# Designing a minibinder against muconolactone Delta-isomerase

The target is muconolactone Delta-isomerase from Comamonadaceae.

Target sequence: MQFIVDILPNFPHDWSKEKLTEMLRLETEAAMDLMDQGVLLRIDRVVGRGGNISLWQAASPEQLDAALQSLPMAPYIRIQVTPIMKHRVQIAYEARLAQRAR

Starting minibinder: HLSEQQQQNLDVIYYDIASMAAEGMVAGTPNEFVESLYELLEENKDVLGEELVEEIIEIIEGSDVEDAKDIKKLADKIVKKIEKRFGQ

Here is the predicted structure of the unmutated complex.
């Protein structure tokens, strides 16, 4: 199953700059580990807003939640999840490309 | 003496430096980190002022940034320079 995950930061205002850097380092490492596992497929910065939108792959909503809660920043971010599937246009385009490759 | 807007602008700059440093340290990409610093300085020249930007460029050019430890040291040094300029 695939999911769109929309994340807004909600960091404590009393973090030192040193604390922020260390938390971001741990989060970056965890995110890249999830990319290596094929769980986090793509992450994009939202234009004109803070935070990011990302594409995730997990076998169930429960497995997705476990992966999201494994992030060091999980207590300090607001998360919204939208389950998705391939659109018919995407399926048709992929079939078109496969036919062209023959 | 900073206005609320000036403080918000600085906080964005601090966050961006921290994020760039985190990315560079984890990915092992010191050259990309340094390039990102030059871009950040150009994008924020109006907030930082030309004099401070020139001082930061001298810090970058005087630094030998080869690994994660060097990235952290450079990032910390730049943040401290900005904090001192704005009385923080």
């Amino acid at each position: 199953m695939q999911f769109i995950v929309d994340i807004l930061p909600n960091f404590p205002h009393d973090w030192s700059k040193e604390k922020l850097t260390e938390m971001l380092r741990l989060e970056t490492e965890a995110a890249m580990d999830l990319m290596d596992q094929g769980v986090l497929l793509r992450i994009d910065r939202v234009v004109g807003r803070g935070g990011n939108i990302s594409l995730w792959q997990a076998a169930s909503p429960e497995q997705l939640d476990a992966a999201l809660q494994s992030l060091p920043m999980a207590p300090y971010i607001r998360i919204q999840v939208t389950p998705i599937m391939k659109h018919r246009v995407q399926i048709a385009y992929e079939a078109r490309l496969a036919q062209r490759a023959r | 003496h900073l206005s609320e807007q000036q403080q918000q602008n600085l906080d964005v700059i601090y966050y961006d430096i921290a994020s760039m440093a985190a990315e560079g340290m984890v990915a092992g990409t010191p050259n990309e980190f340094v390039e990102s610093l030059y871009e950040l300085l150009e994008e924020n020249k109006d907030v930082l002022g030309e004099e401070l930007v020139e001082e930061i460029i001298e810090i970058i050019e005087g630094s030998d940034v080869e690994d994660a430890k060097d990235i952290k040291k450079l990032a910390d040094k730049i943040v401290k320079k900005i904090e001192k300029r704005f009385g923080q």

Every structure here is a computed model, and every gain, loss or lack of effect is an estimate, not a measurement.

## Y to M at position 15 and E to A at position 83

This pair is predicted to be very harmful. In the starting binder, Y15 on helix 1 rests against the target's F11, L20 and L24, while E83 on helix 4 forms a salt bridge with the target's K17. The mutant gives up both the ring and the charge, and it has no reliable binding mode.

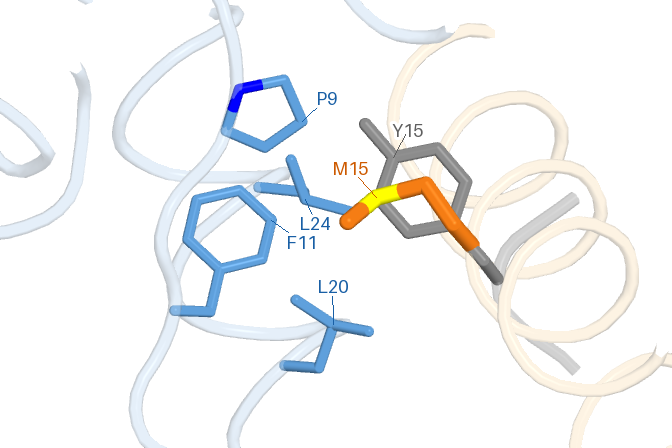
Y to M at position 15 near the target's P9, F11, L20 and L24, with the old side chain gray, the new one orange and target residues blue. Each close-up shows one of several predicted models, with close polar atoms joined by dashes; the text goes by what most predictions agree on, which may be fewer bonds.

## Y to M at position 15

Alone, this mutation is predicted to be harmless, though no improvement, so the starting design stays. Methionine keeps the target's F11 and L20 and lets go of L24. A flexible hydrophobic chain apparently suffices here, which suggests that the previous failure comes from losing the binder's E83, or from the combination.

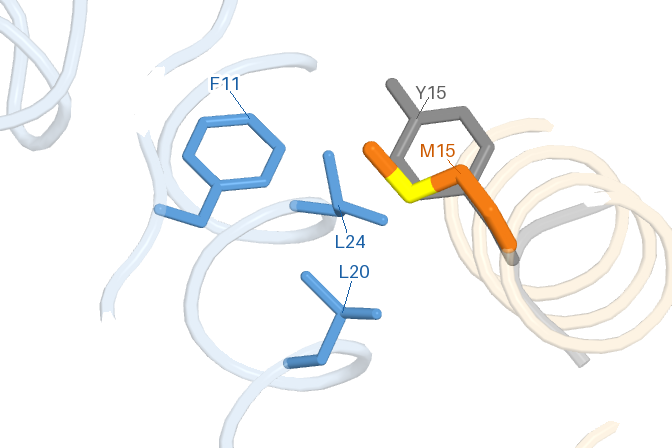
Y to M at position 15, with the target's F11, L20 and L24.

## M to E at position 25 and V to Q at position 26

The prediction for these helix 1 mutations is very harmful. The binder's M25 lies along the target's R25, and V26 nestles among the target's R25, T28, E29 and M32. A glutamate might be expected to pair with the arginine, yet no dependable complex emerges. Making both side chains polar probably spoils a hydrophobic contact.

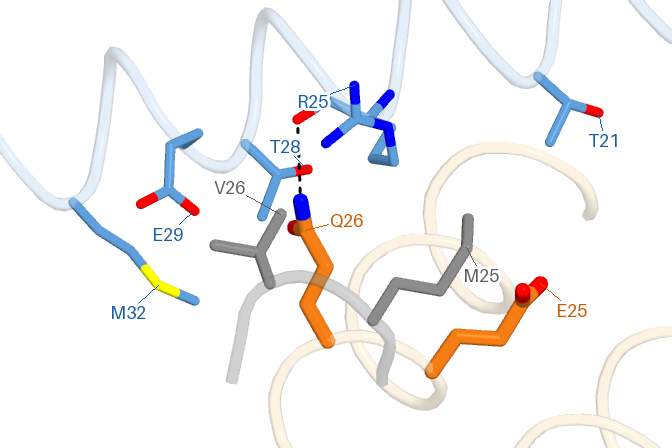
V to Q at position 26 and M to E at position 25, with the target's T21, R25, T28, E29 and M32.

## V to L at position 26

This mutation is also predicted to be very harmful, leaving the binder without a settled position. Leucine is hydrophobic like valine, but longer and branched farther from the backbone. The space beside the target's T28 and M32 seems to select for shape as well.

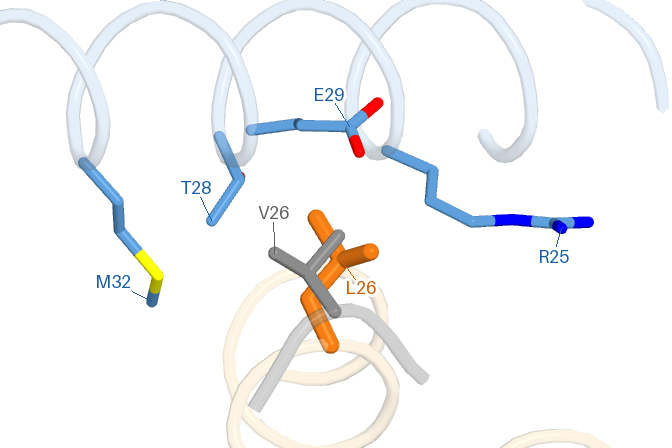
V to L at position 26, with the target's R25, T28, E29 and M32.

## V to T at position 26

Threonine is predicted to be harmful, although less so than leucine. It keeps the target's T28 but loses R25, E29 and M32. Elsewhere, the binder's E43 gains a salt bridge to the target's R45, while Y15 and E83 lose some packing. Threonine has nearly valine's shape, so the likely cost is a hydroxyl where a methyl fits better.

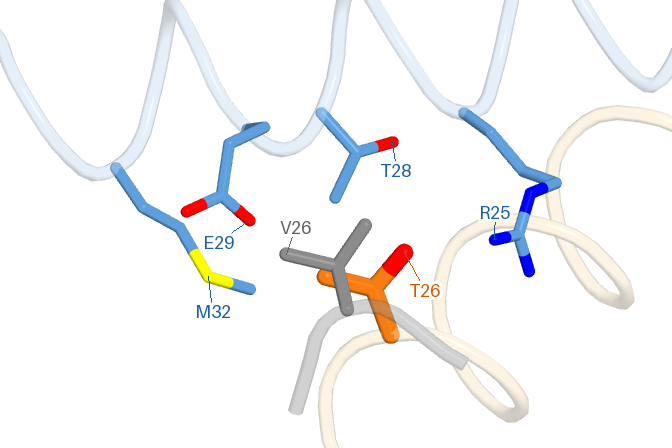
V to T at position 26, with the target's R25, T28, E29 and M32.

## D to G at position 16 and E to R at position 83

Together these are predicted to be very harmful, and the model cannot place the mutant with confidence. The binder's D16 only grazes the target's R45, but glycine may loosen helix 1. Arginine at 83 puts a positive charge where glutamate paired with the target's K17. Either could be responsible.

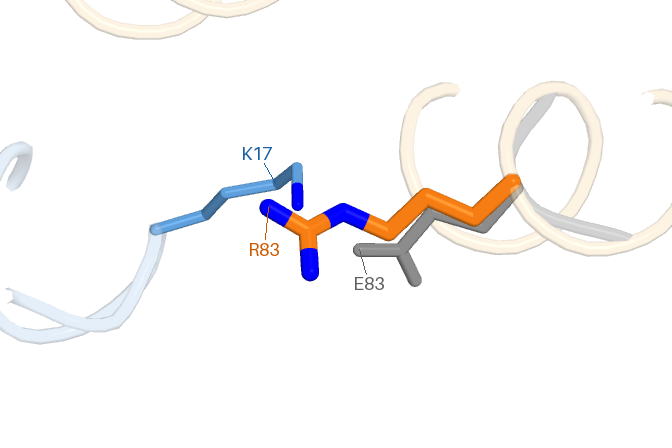
E to R at position 83 beside the target's K17, with the mutant laid onto the earlier design's pose.

## D to E at position 76

This small extension on helix 4 is predicted to be helpful, and the mutant becomes the best design so far. Both the old and new side chains sit near the target's E18, a like charge, so the contacts do not explain the gain. Glutamate may simply suit the helix better, or have more freedom to turn its charge aside.

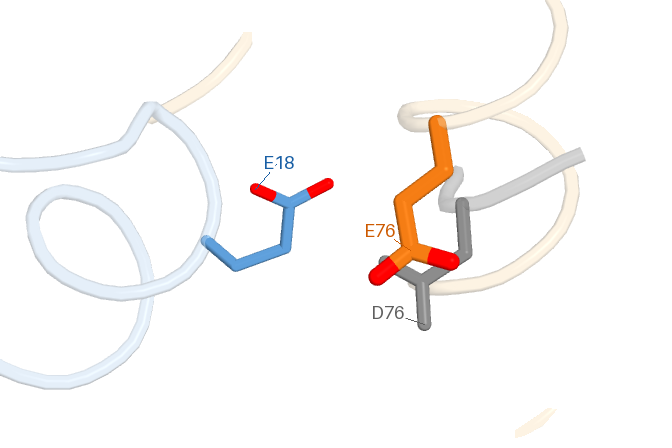
D to E at position 76, with the target's E18.

## Y to E at position 14 and K to D at position 73

This mutant's changes are predicted to be very harmful. The binder's Y14 leans on the target's K17, whereas E14 finds no lasting partner. Binder position 73 has none before or after. The binder's A18 also comes away from the target's L20 and T21, and E83 loses packing on K17. Which mutation drives this is unclear.

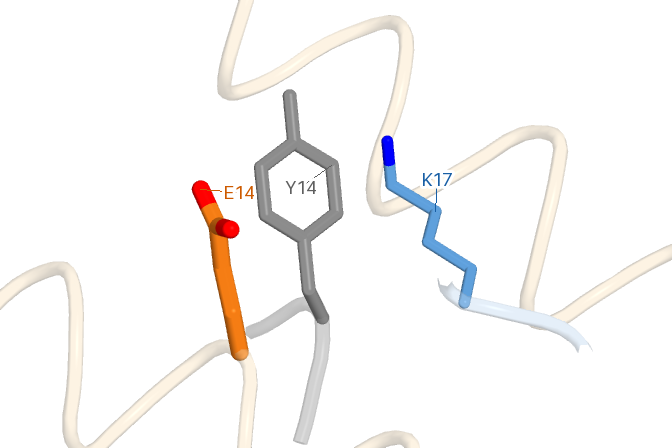
Y to E at position 14, with the target's K17.

## N to D at position 31 and V to L at position 79

These mutations are predicted to be helpful, and both join E76 in the best design so far. Binder position 31, on helix 2, makes no persistent target contact either way. On helix 4, L79 packs against the target's K17 as valine did.

The binder shifts, however. Its Q7, D11 and V12 now meet the target's H13, F11 and P9, respectively, while Y15 leaves the target's F11 and V26 leaves its R25. The longer leucine might encourage this reseating, but its effect cannot be separated from that of D31.

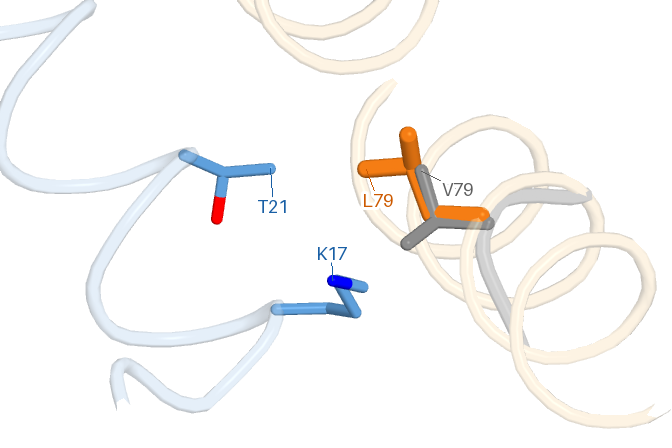
V to L at position 79 near the target's K17 and T21, with the old binder laid onto the new pose.

## E to Q at position 83

Removing this charge is predicted to be harmful. Glutamine is about the size of glutamate but cannot form the salt bridge, and it only brushes the target's K17. The binder's D11 and V12 lose their new packing, and Y15 loses a hydrogen bond to the target's N52. Together with the alanine and arginine mutants, this points to a need for negative charge near K17.

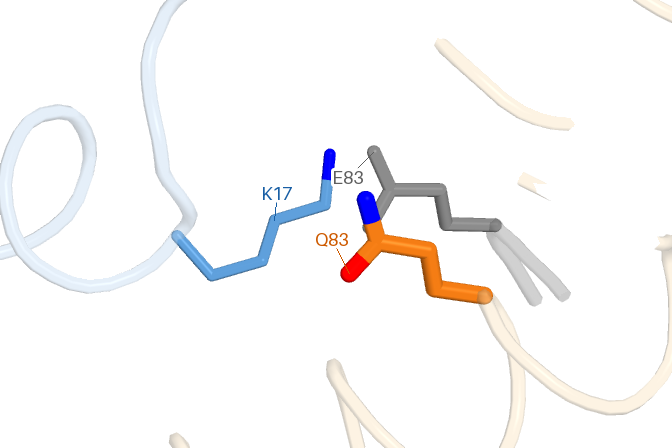
E to Q at position 83, with the target's K17.

## Y to V at position 15

Valine here is predicted to be very harmful. In the shifted pose, the binder's Y15 reaches the target's P9, L24, G51 and M73 and hydrogen-bonds to N52. Valine touches only F11, and the contacts made by the binder's Q7, D11 and V12 fall away. Since methionine was tolerated in the earlier pose, reach and hydrophobic bulk may matter more than the ring itself.

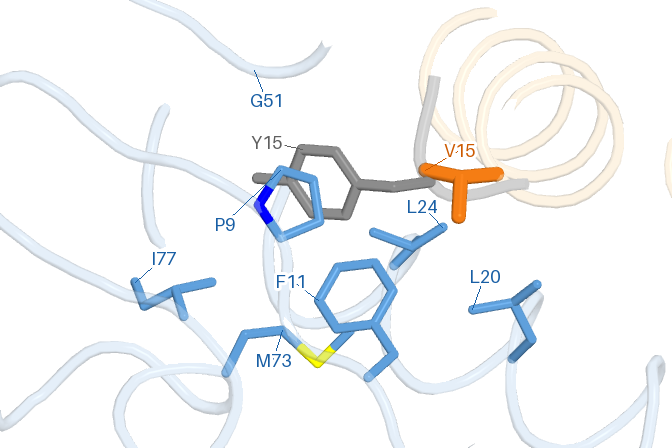
Y to V at position 15, with the target's P9, F11, L20, L24, G51, M73 and I77.

## A to T at position 22 and E to Q at position 76

The pair is predicted to be very harmful, with no trustworthy pose. The binder's A22 fits against the target's L24 and R25, where a branched threonine could crowd the helices. Its E76 by now packs on the target's E18 and hydrogen-bonds to T21. Glutamine should relieve the repulsion from E18, but any such benefit is invisible in this combination.

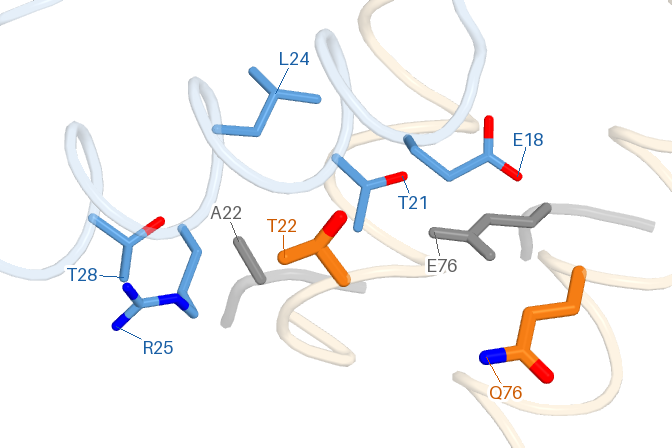
A to T at position 22 and E to Q at position 76, with the target's E18, T21, L24, R25 and T28.

## A to G at position 22 and E to K at position 35

These too are predicted to be very harmful, and again no convincing complex forms. Glycine removes the methyl facing the target's L24 and R25 and tends to weaken helices. The binder's E35, on helix 2, has no regular target partner, which makes position 22 the likelier culprit, although the charge reversal could act indirectly.

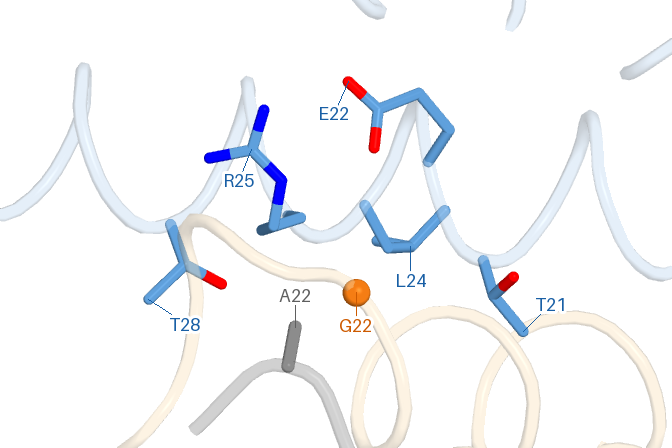
A to G at position 22 near the target's T21, E22, L24, R25 and T28, with the mutant laid onto the earlier design's pose.

## D to N at position 16 and A to D at position 18

A very harmful effect is predicted for this pair. In the best design so far, the binder's D16 forms a salt bridge with the target's R45 and a hydrogen bond to the G51 backbone. Asparagine keeps neither. The binder's D18 gains a salt bridge to the target's K17 but gives up alanine's packing on L20, T21 and L24, and the contacts near the start of helix 1 go too. The new ion pair evidently does not cover these losses.

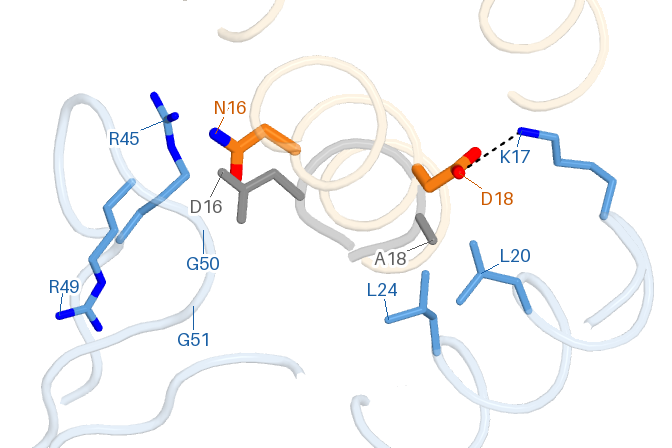
A to D at position 18 and D to N at position 16, with the target's K17, L20, L24, R45, R49, G50 and G51.

## M to W at position 20 and K to E at position 80

This combination is predicted to be very harmful, and the mutant has no well-defined pose. The binder's M20 lies against the target's R45, where tryptophan may be too bulky. Its K80 packs on the target's K17 and pairs with E18, so glutamate would turn that attraction into repulsion, close to the already acidic binder E76.

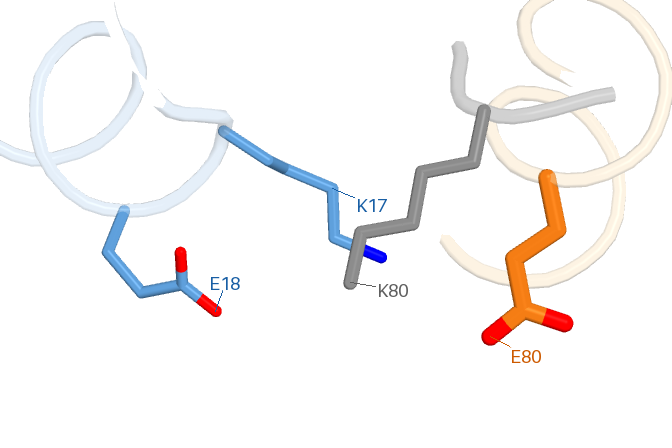
K to E at position 80, with the target's K17 and E18.

## D to Y at position 11 and E to S at position 23

The prediction is again very harmful, with the binder's placement uncertain. Its D11 sits against the target's F11, where a large ring may not fit. Its E23 forms a salt bridge with the target's R45, which a short, neutral serine cannot replace. Both are plausible causes.

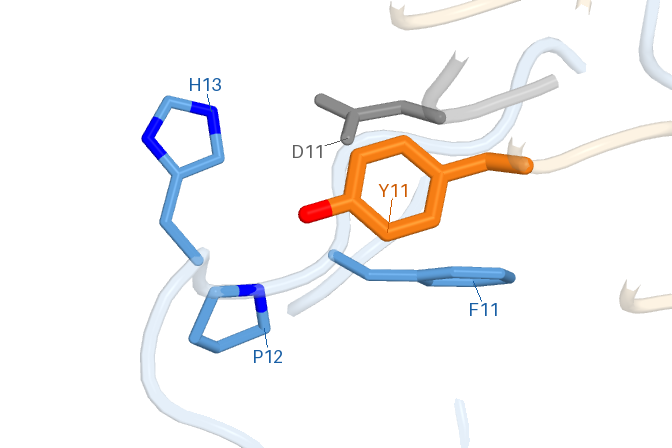
D to Y at position 11, with the target's F11, P12 and H13.

## M to W at position 20 and L to Y at position 79

These enlargements are predicted to be very harmful and yield no credible docking. Rigid rings replace aliphatic chains beside the target's R45 and K17, respectively, so crowding is a reasonable guess. Both mutants carrying W20 fail, but it is never tested alone.

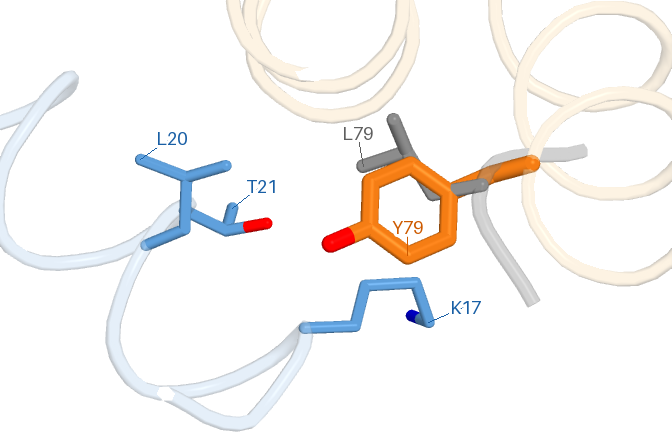
L to Y at position 79, with the target's K17, L20 and T21.

## Y to E at position 14 and E to L at position 43

This pair is predicted to be helpful, and both mutations are kept. The binder's E14 trades tyrosine's packing on the target's F11 and K17 for a salt bridge with K17, while E83 loses its own bridge to that lysine. On helix 2, L43 packs on the target's V47, which glutamate only skimmed. The binder's D11 also gains the target's H13, and M25 gains R25.

The same E14 appeared earlier in a failing mutant, with a different companion mutation and before the pose shifted. Its value may depend on that setting, or L43 may supply the gain.

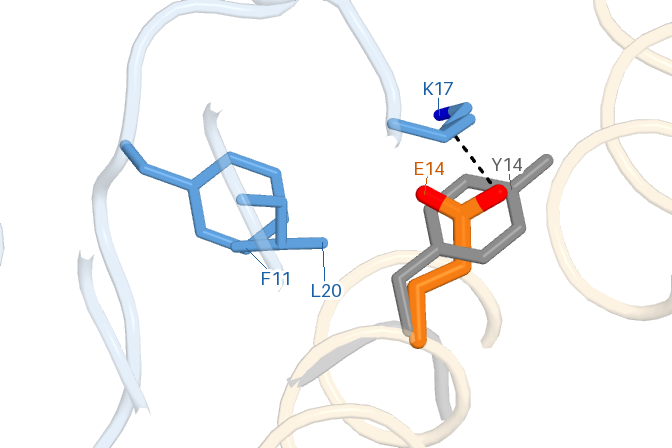
Y to E at position 14, with the target's F11, K17 and L20.

## The resulting design

That mutant is the best overall. It carries E14, D31, L43, E76 and L79, has a confidently modelled interface, and is predicted to be a large improvement on the start.

Final sequence: HLSEQQQQNLDVIEYDIASMAAEGMVAGTPDEFVESLYELLELNKDVLGEELVEEIIEIIEGSDVEDAKDIKKLAEKILKKIEKRFGQ

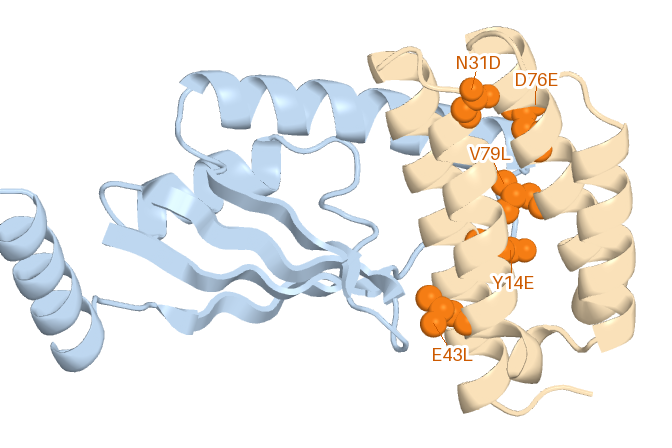
The whole final complex, with the target pale blue, the binder pale orange and the side chains that differ from the start as orange spheres.

## What this target wants from a binder

The predictions favor a closely fitted hydrophobic face on binder helix 1. Position 15 needs reach, with tyrosine spanning the target's P9, L24 and M73 and hydrogen-bonding to N52. Alanines at 18 and 22 sit against the target helix bearing L24, and valine at 26 suits T28 and M32 better than leucine or threonine does. Binder Q7, D11 and V12 extend the interface over the target's P9, F11 and H13, and L43 adds contact with V47.

Around this face, the models favor complementary charges: binder D16 and E23 for the target's R45, binder K80 for its E18, and acidic residues at 14 and 83 near its K17, with L79 packing alongside. At binder position 76, glutamate is preferred to aspartate despite the nearby like charge.

The clearest things to avoid are shortening position 15 to valine, making 26 larger or more polar, and neutralizing 83. Glycines in helix 1, changes to the alanines at 18 and 22, large rings at 11, 20 or 79, and loss of the salt bridges to the target's R45 or E18 also look unfavorable, though that evidence comes only from paired mutations.